# A nanobody against a RelE/ParE family toxin

The surface covered by this nanobody ran from the target's N-terminus, across a hydrophobic patch between a strand and neighboring helices, to charged side chains on one helix. The target was a type II toxin-antitoxin system RelE/ParE family toxin from Pseudomonadota.

Target sequence: MIKIIQSGLFSRSIRRLHPNEKEKLDTAVRELIGNPELGDSKIGDLSGVRIYKFKFNADKMLLAYLFDLQTNSLTLLSYGSHENFYRDLKKSL

Starting nanobody: QVQLVESGGGLVQAEGSLRLSCLVSGDTSSFYEIGWYRQAPGKQREFVARILLFGSTEYADSVRGRFTISKDNSKKTLYLQMGSLQPEDTAVYYCRLESSDDYWGQGTQVTVSS

The two are predicted to dock like this:
């Protein structure tokens, strides 16, 4: 079974979400558990990071994560919808 | 590692109510589902209710509207509030925590008499 790890940035990014957004996030994470390679691979400063994109209401949401095949672990790094998403993610790494 | 200890089972009359508890001990930092399953005599173990990683709840159709799953993180306890119980709800009820490993409790017997 896959191991789920939450980073500090991720935990802060979801703490105040409304229940209906958390439900959408639960669905998204379940999809990643079933297929960890769904997210787009990043290069450069974010090498190794994947971004899974999905809609919530009218917004496009971004879920950044790592998948480590050797440990079979999925590390949730950040969640958000804004351009600063990548800046904050890079600073957390 | 993780231990799950169920309690609250017993004998109850039809239309009665019962509250099951599951005490969770050990490292749960990596889990992503926790819930209840049941097994009636001569039947396969079946899903009852679960809480997903961020709080979504799911119920088997046979219990929807009658059972309520909840958790208290400060007490590390999962609950199943069972209402409008029927003889068909008679089973051993198991707590399950799903993480990188799969953990089950010992089970607690629920018997609903008519």
């Amino acid at each position: 079974m896959i191991k789920i790890i939450q980073s500090g940035l991720f935990s802060r990014s979801i703490r105040r979400l409304h229940p209906n957004e958390k439900e959408k996030l639960d669905t998204a994470v379940r999809e990643l558990i079933g297929n960890p390679e769904l997210g787009d691979s990043k290069i450069g400063d974010l090498s190794g990071v994947r971004i899974y994109k999905f809609k919530f209401n009218a917004d496009k949401m971004l879920l950044a994560y790592l998948f480590d095949l050797q440990t079979n672990s999925l590390t949730l790094l950040s969640y958000g919808s804004h351009e600063n998403f990548y800046r904050d993610l890079k600073k957390s790494l | 590692q993780v231990q799950l200890v169920e309690s609250g089972g017993g004998l109850v009359q039809a239309e009665g109510s019962l509250r099951l508890s599951c005490l969770v001990s050990g490292d749960t930092s990596s889990f992503y589902e926790i819930g209840w399953y049941r097994q009636a005599p001569g039947k396969q173990r079946e899903f009852v209710a679960r809480i997903l990683l961020f709080g979504s709840t799911e119920y088997a159709d046979s219990v929807r509207g009658r059972f309520t799953i909840s958790k208290d993180n400060s007490k590390k306890t999962l609950y199943l509030q069972m209402g409008s119980l029927q003889p068909e709800d008679t089973a051993v009820y198991y707590c399950r925590l799903e993480s990188s490993d799969d953990y089950w409790g010992q089970g607690t017997q629920v018997t609903v008499s008519s």

All structures and binding outcomes here came from computed models of the complex, not from experiments. Numbering is sequential along each chain rather than by an antibody scheme.

At the start, the binder's CDR2 placed F54 against the target's F10, I14, L25, D26 and V29, and hydrogen bonded to its D26. The binder's E33 and E58 formed salt bridges with the target's R30. CDR1 and CDR3 met the target's N-terminal end.

## CDR1 and CDR2 along the helix

The first variant changed L to H at position 52 and S to K at position 56, for a large predicted loss. The binder's L52 had rested against the target's D26 and R30, while S56 hydrogen bonded to that aspartate. The variant could not be placed reliably, leaving its new contacts unknown.

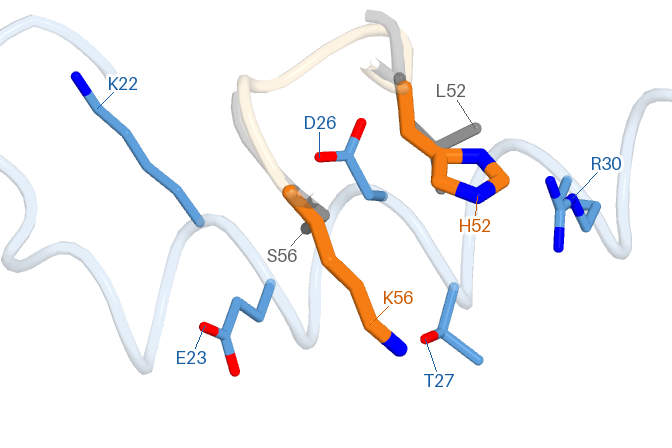
L to H at position 52 and S to K at position 56, overlaid on the earlier pose near the target's D26 and R30, with old side chains gray, new ones orange and target residues blue. Here and below, any dashes link polar atoms that lie close in one sampled model; the discussion ignores those that don't recur across predictions.

Changing Y to P at position 32, L to R at position 52 and F to Y at position 54 was expected to reduce affinity sharply. No dependable pose emerged. Proline removed a ring that had touched the target's I2, I4 and I33, and arginine may have been repelled by the target's R30.

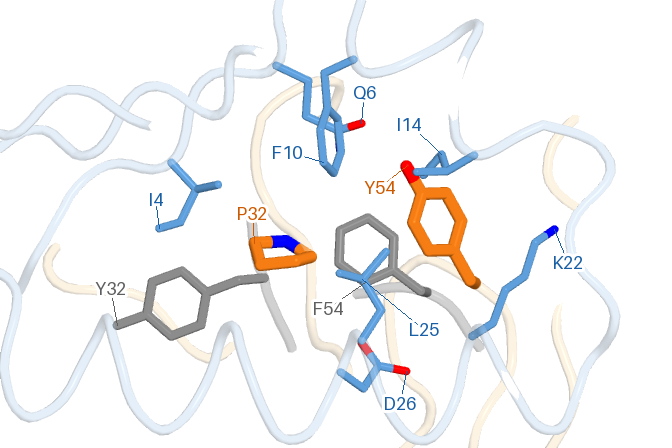
Y to P at position 32 and F to Y at position 54, overlaid on the earlier pose near the target's I4, F10 and I14.

The modelled interaction also became much weaker with Y to R at position 32, E to N at position 33 and S to G at position 56. The pose was uncertain, but these mutations removed an aromatic ring, a salt-bridging charge and a hydrogen-bonding hydroxyl together.

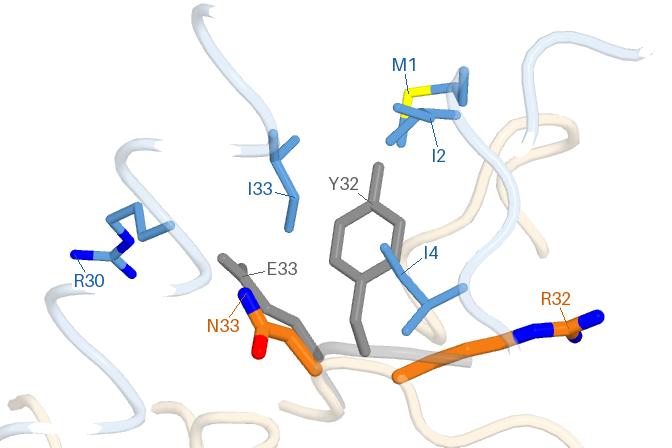
Y to R at position 32 and E to N at position 33, overlaid on the earlier pose near the target's I4, R30 and I33.

Y to V at position 32, R to L at position 50 and F to V at position 54 were computed to be unfavorable, again without a trustworthy pose. Any relief from removing the binder's positive charge near the target's R30 may have been outweighed by losing both rings.

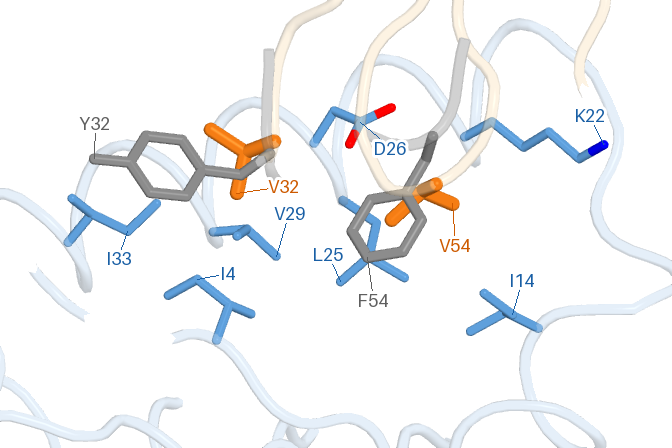
Y to V at position 32 and F to V at position 54, near the target's I4, I14 and V29.

## Around the target's R30 and N-terminus

F to T at position 31, E to Q at position 58 and D to G at position 101 brought a predicted gain, and this variant became the running best. The binder's Q58 gave up the salt bridge and only grazed the target's R30. Its T31 had no persistent contact, and G101 brushed the target's M1. Elsewhere, the binder's S56 reached the target's E23 and its D102 reached M1, while its S30 left K3. These modest shifts did not clearly explain the gain.

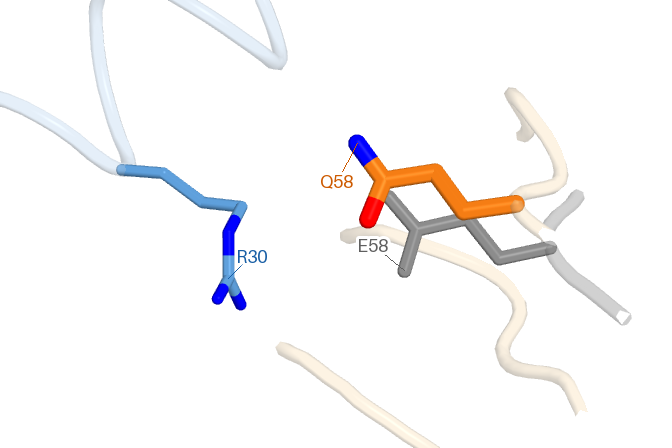
E to Q at position 58, beside the target's R30.

From there, Y to N at position 32 with Q to D at position 58 was expected to reduce affinity greatly. The binder's N32 hydrogen bonded to the backbone of the target's I2 and still touched I4, but no longer I33. The binder's D58 formed a salt bridge with the target's R30 while its E33 lost one, so the new charge pair was only an exchange.

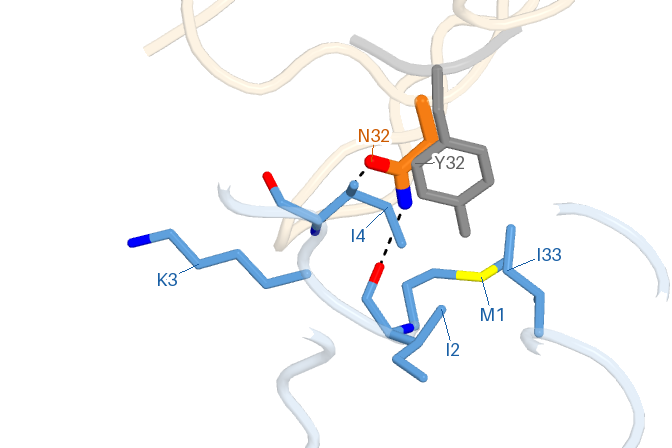
Y to N at position 32, near the target's I2, I4 and I33.

A large predicted loss followed F to S at position 54, G to A at position 55 and S to T at position 56. All three original residues had hydrogen bonded to the target's D26. No reliable pose was found, though serine seemed a poor replacement for a ring in a hydrophobic patch.

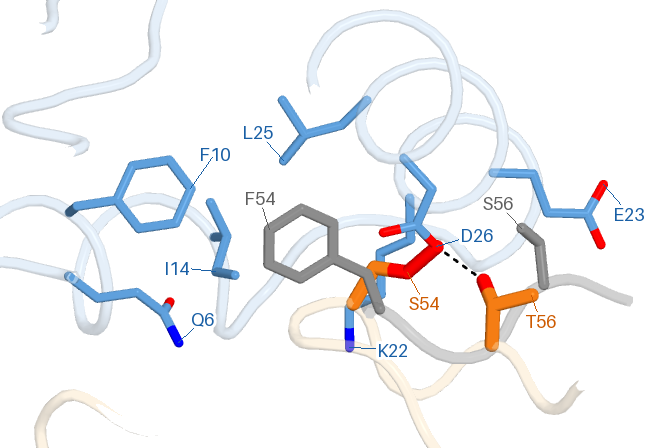
F to S at position 54 and S to T at position 56, near the target's F10, I14 and D26.

The modelled interaction weakened with Y to F at position 32 and S to R at position 99. The pose shifted, and the binder's F32 kept none of the tyrosine's contacts. Position 99, formerly at the edge of the target's M1 and I2, now put arginine against the target's R30. That probable repulsion came with new CDR1 contacts to the target's K3 and I4, which apparently did not compensate.

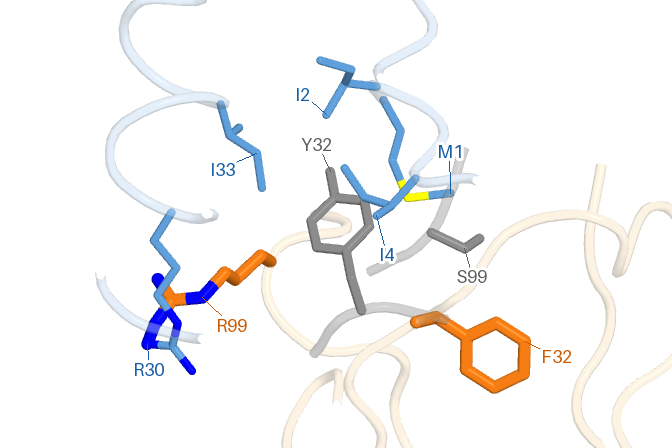
Y to F at position 32 and S to R at position 99, near the target's I2, I4 and R30.

## Between the strand and the hydrophobic patch

L to M at position 53 with E to L at position 98 was expected to enhance affinity, and both mutations were carried forward. The binder's M53 kept its backbone hydrogen bond to the target's D26 and also reached I4, plausibly because methionine is longer and more flexible. The binder's L98 lacked the glutamate's contact with the target's M1, and its G55 stopped bonding to D26. Neither mutation was tested alone.

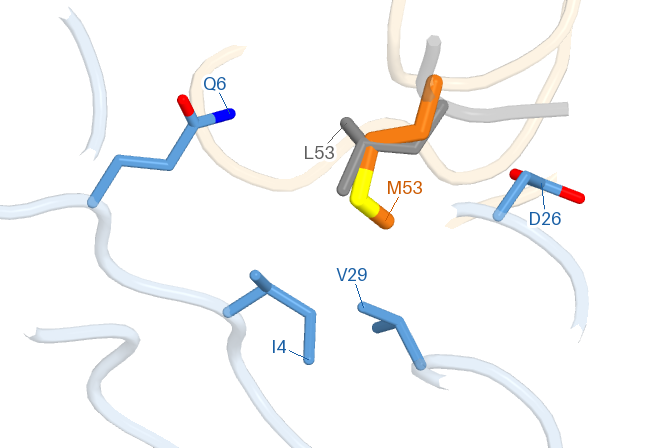
L to M at position 53, near the target's I4, D26 and V29.

S to T at position 29, F to L at position 54 and S to T at position 100 produced a predicted loss. Both new threonines met the target's K3, and the binder's T31 hydrogen bonded to the target's I4. However, the binder's L54 fell short of the target's V29, and its Y32 left I4 and I33. Reduced hydrophobic packing may have outweighed the added polar contacts.

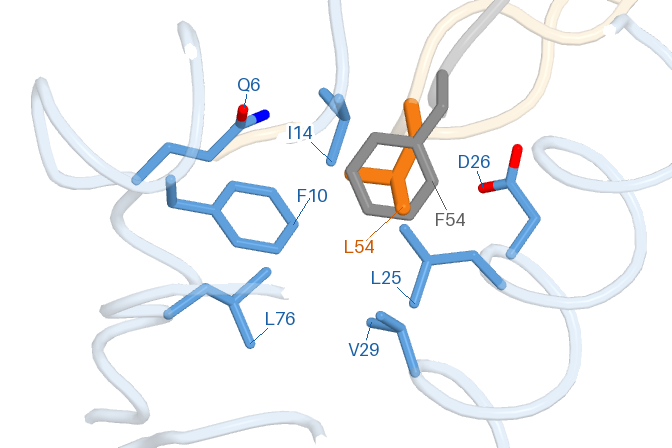
F to L at position 54, among the target's F10, I14, L25 and V29.

S to G at position 29 and S to E at position 100 were computed to be favorable, giving a new running best. Position 29 still had no lasting contact. The binder's E100 lay against the target's K3, a plausible charge match, though no salt bridge appeared. The binder's T31 touched the target's I4 and hydrogen bonded to Q6, while its M53 moved from I4 to V29 and its Y32 left I4 and I33. In this model, the binder's F54 also reached the target's Q6, K22 and L76.

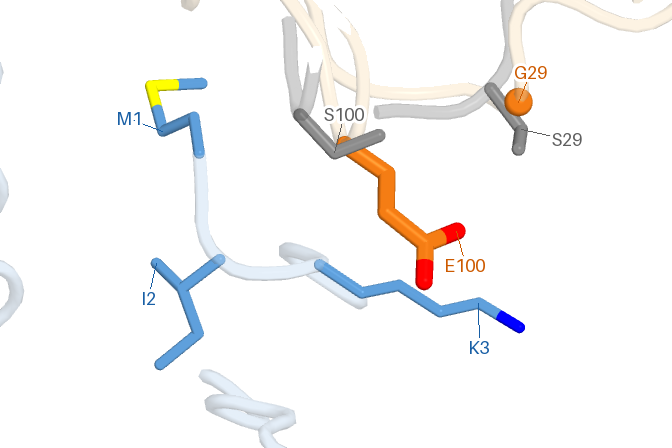
S to G at position 29 and S to E at position 100, with the target's M1, I2 and K3.

## The pocket around the binder's position 54

With F to V at position 54 and S to F at position 99, the modelled interaction became far weaker. Valine still touched the target's F10, I14, L25 and D26, but lost Q6, K22, V29 and L76, suggesting an underfilled pocket. The binder's F99 met the target's K3, and its E33 lost the salt bridge to R30.

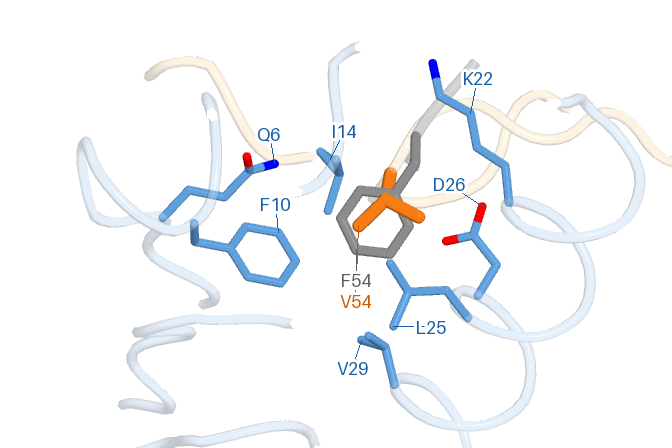
F to V at position 54, among the target's F10, I14, L25 and V29.

L to F at position 52 and F to L at position 54 were computed to be strongly unfavorable. The new ring at position 52 added contact with the target's R30, but leucine kept only the target's F10, L25 and D26. The binder's E33 salt bridge and its T31 contacts also disappeared. Moving the aromatic ring along the loop did not appear to substitute for having it in the pocket.

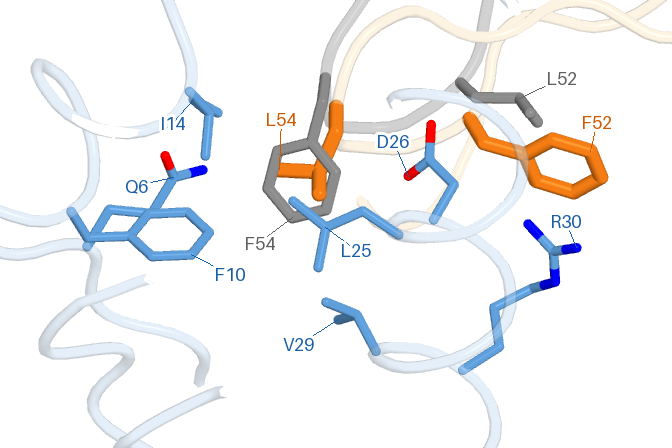
L to F at position 52 and F to L at position 54, near the target's F10, D26 and R30.

F to Y at position 54 with S to T at position 56 gave another large predicted loss. Tyrosine hydrogen bonded to the target's Q6 but lost K22 and L76, and the binder's T31 let go of Q6 and I4. The binder's S56 had bonded to the backbone of the target's P19 and E23, whereas threonine bonded to D26. The added hydroxyl and methyl groups may have changed how the loop sat.

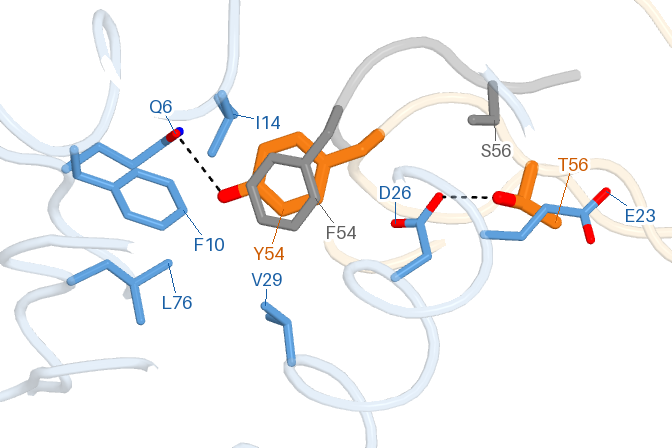
F to Y at position 54 and S to T at position 56, near the target's Q6, E23 and D26.

Affinity was expected to fall steeply with S to Q at position 56 and S to F at position 99. The longer glutamine traded serine's bonds to the target's backbone for contact with K22 and a hydrogen bond to D26. The binder's F99 only skimmed the target's M1. Although the pocket phenylalanine was retained, the binder's T31 contacts and E33 salt bridge were lost.

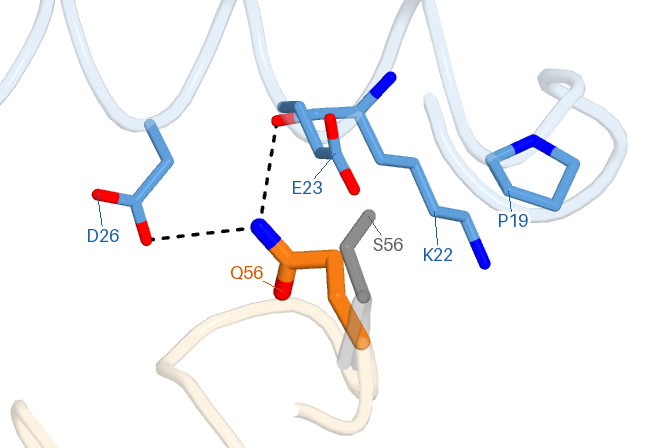
S to Q at position 56, near the target's P19, K22, E23 and D26.

L to H at position 52, F to V at position 54 and S to F at position 56 were computed to be highly unfavorable. No pose was dependable enough to interpret. Shrinking the pocket residue while replacing a small hydrogen-bonding serine with a ring probably spoiled the fit of CDR2.

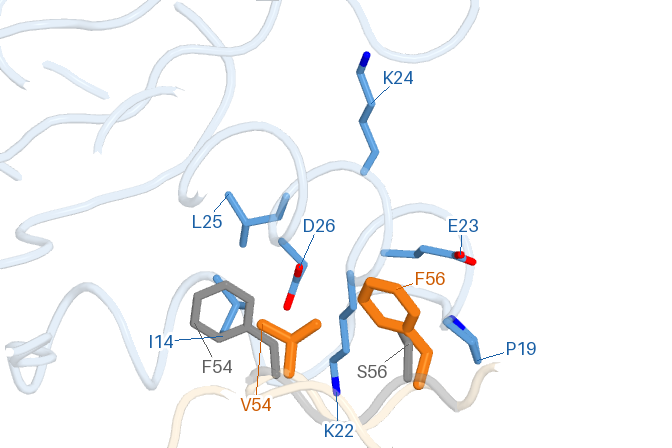
F to V at position 54 and S to F at position 56, overlaid on the earlier pose near the target's I14, P19 and E23.

## The pocket and its flanks

F to Y at position 54 and L to W at position 98 weakened the modelled interaction greatly. The binder's L98 had by then regained contact with the target's M1, and tryptophan extended this to I2, I4 and I33. But the pose shifted: the binder's Y54 bonded to the target's Q6 while losing K22, V29 and L76, and its M53 left V29 and R30. The extra N-terminal packing seemingly could not offset those losses.

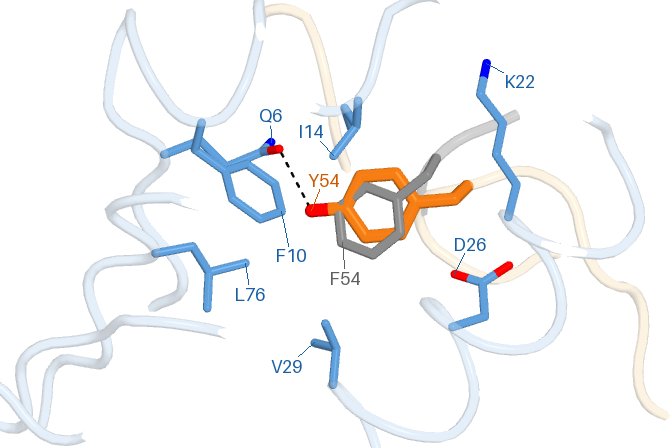
F to Y at position 54, near the target's Q6, V29 and L76.

Pairing F to Y at position 54 with Q to E at position 58 was expected to reduce affinity substantially. Tyrosine again bonded to the target's Q6 as the binder's T31 lost its hold there. Position 58 swapped a hydrogen bond to the target's E23 for a salt bridge to R30. As with aspartate earlier, the binder's E33 lost its own bridge.

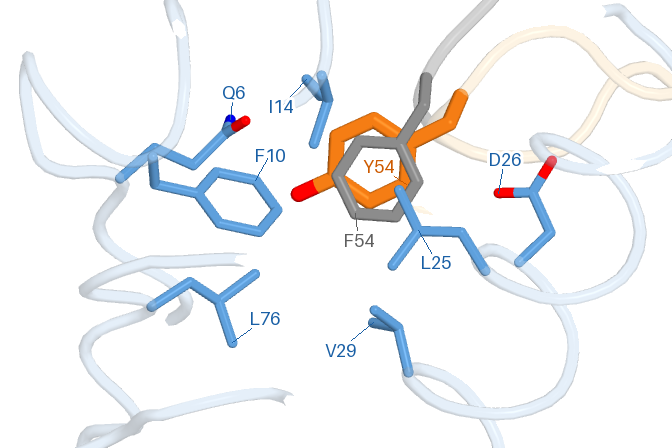
F to Y at position 54, among the target's Q6, F10, I14 and L25.

F to V at position 54, L to Y at position 98 and S to N at position 99 led to a large predicted loss. The binding mode was unresolved. The variant had given up the pocket's ring while altering residues that had met only the target's M1 and I2.

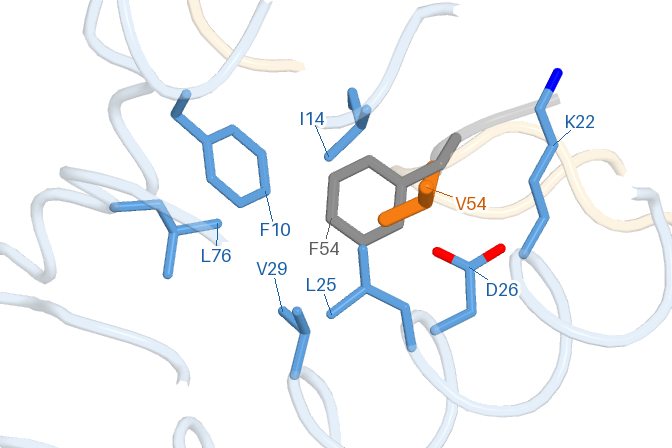
F to V at position 54, near the target's F10, I14, L25 and L76.

## What the target wants from a binder

The best design overall was the variant that added G29 and E100 to the binder's earlier T31, M53, Q58, L98 and G101. Its interface was modelled with confidence, and its predicted binding was far stronger than the starting nanobody's.

Final nanobody: QVQLVESGGGLVQAEGSLRLSCLVSGDTGSTYEIGWYRQAPGKQREFVARILMFGSTQYADSVRGRFTISKDNSKKTLYLQMGSLQPEDTAVYYCRLLSEGDYWGQGTQVTVSS

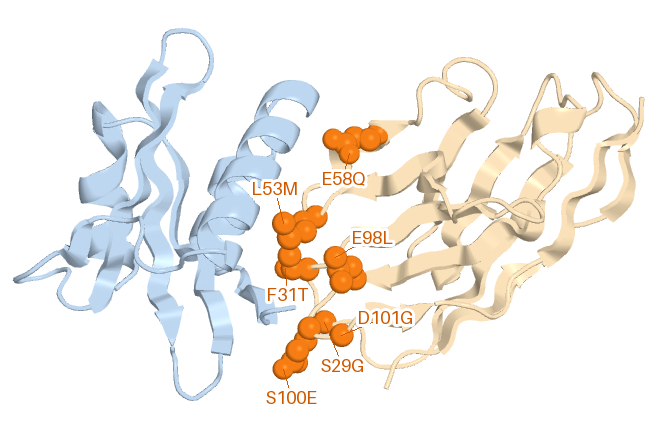
The whole final complex, with the target pale blue, the binder pale orange and side chains that differ from the start shown as orange spheres.

The predictions favored an interface centered on the binder's F54, filling the pocket lined by the target's F10, I14, L25, V29 and L76. Every variant with valine, leucine, serine or tyrosine there fared worse, although each carried other mutations too.

Around it, they favored leucine at binder position 52 against the target's D26, flexible hydrophobic methionine at 53 over V29, and a small serine at 56 bonding to the backbone of P19 and E23. The target's R30 was best served by the binder's E33, with neutral glutamine at 58 free to bond to the target's E23. Toward the N-terminus, the preferred design placed the binder's T31 at the target's I4 and Q6, its L98 at M1 and its E100 at K3. It also retained the binder's Y32, whose replacement always accompanied a predicted loss.

The predictions argued against larger side chains at binder position 56, restoring an acid at 58 and adding positive charge near the target's R30. New contacts at the edges repeatedly failed to make up for a disturbed pocket or the loss of the binder's E33 salt bridge.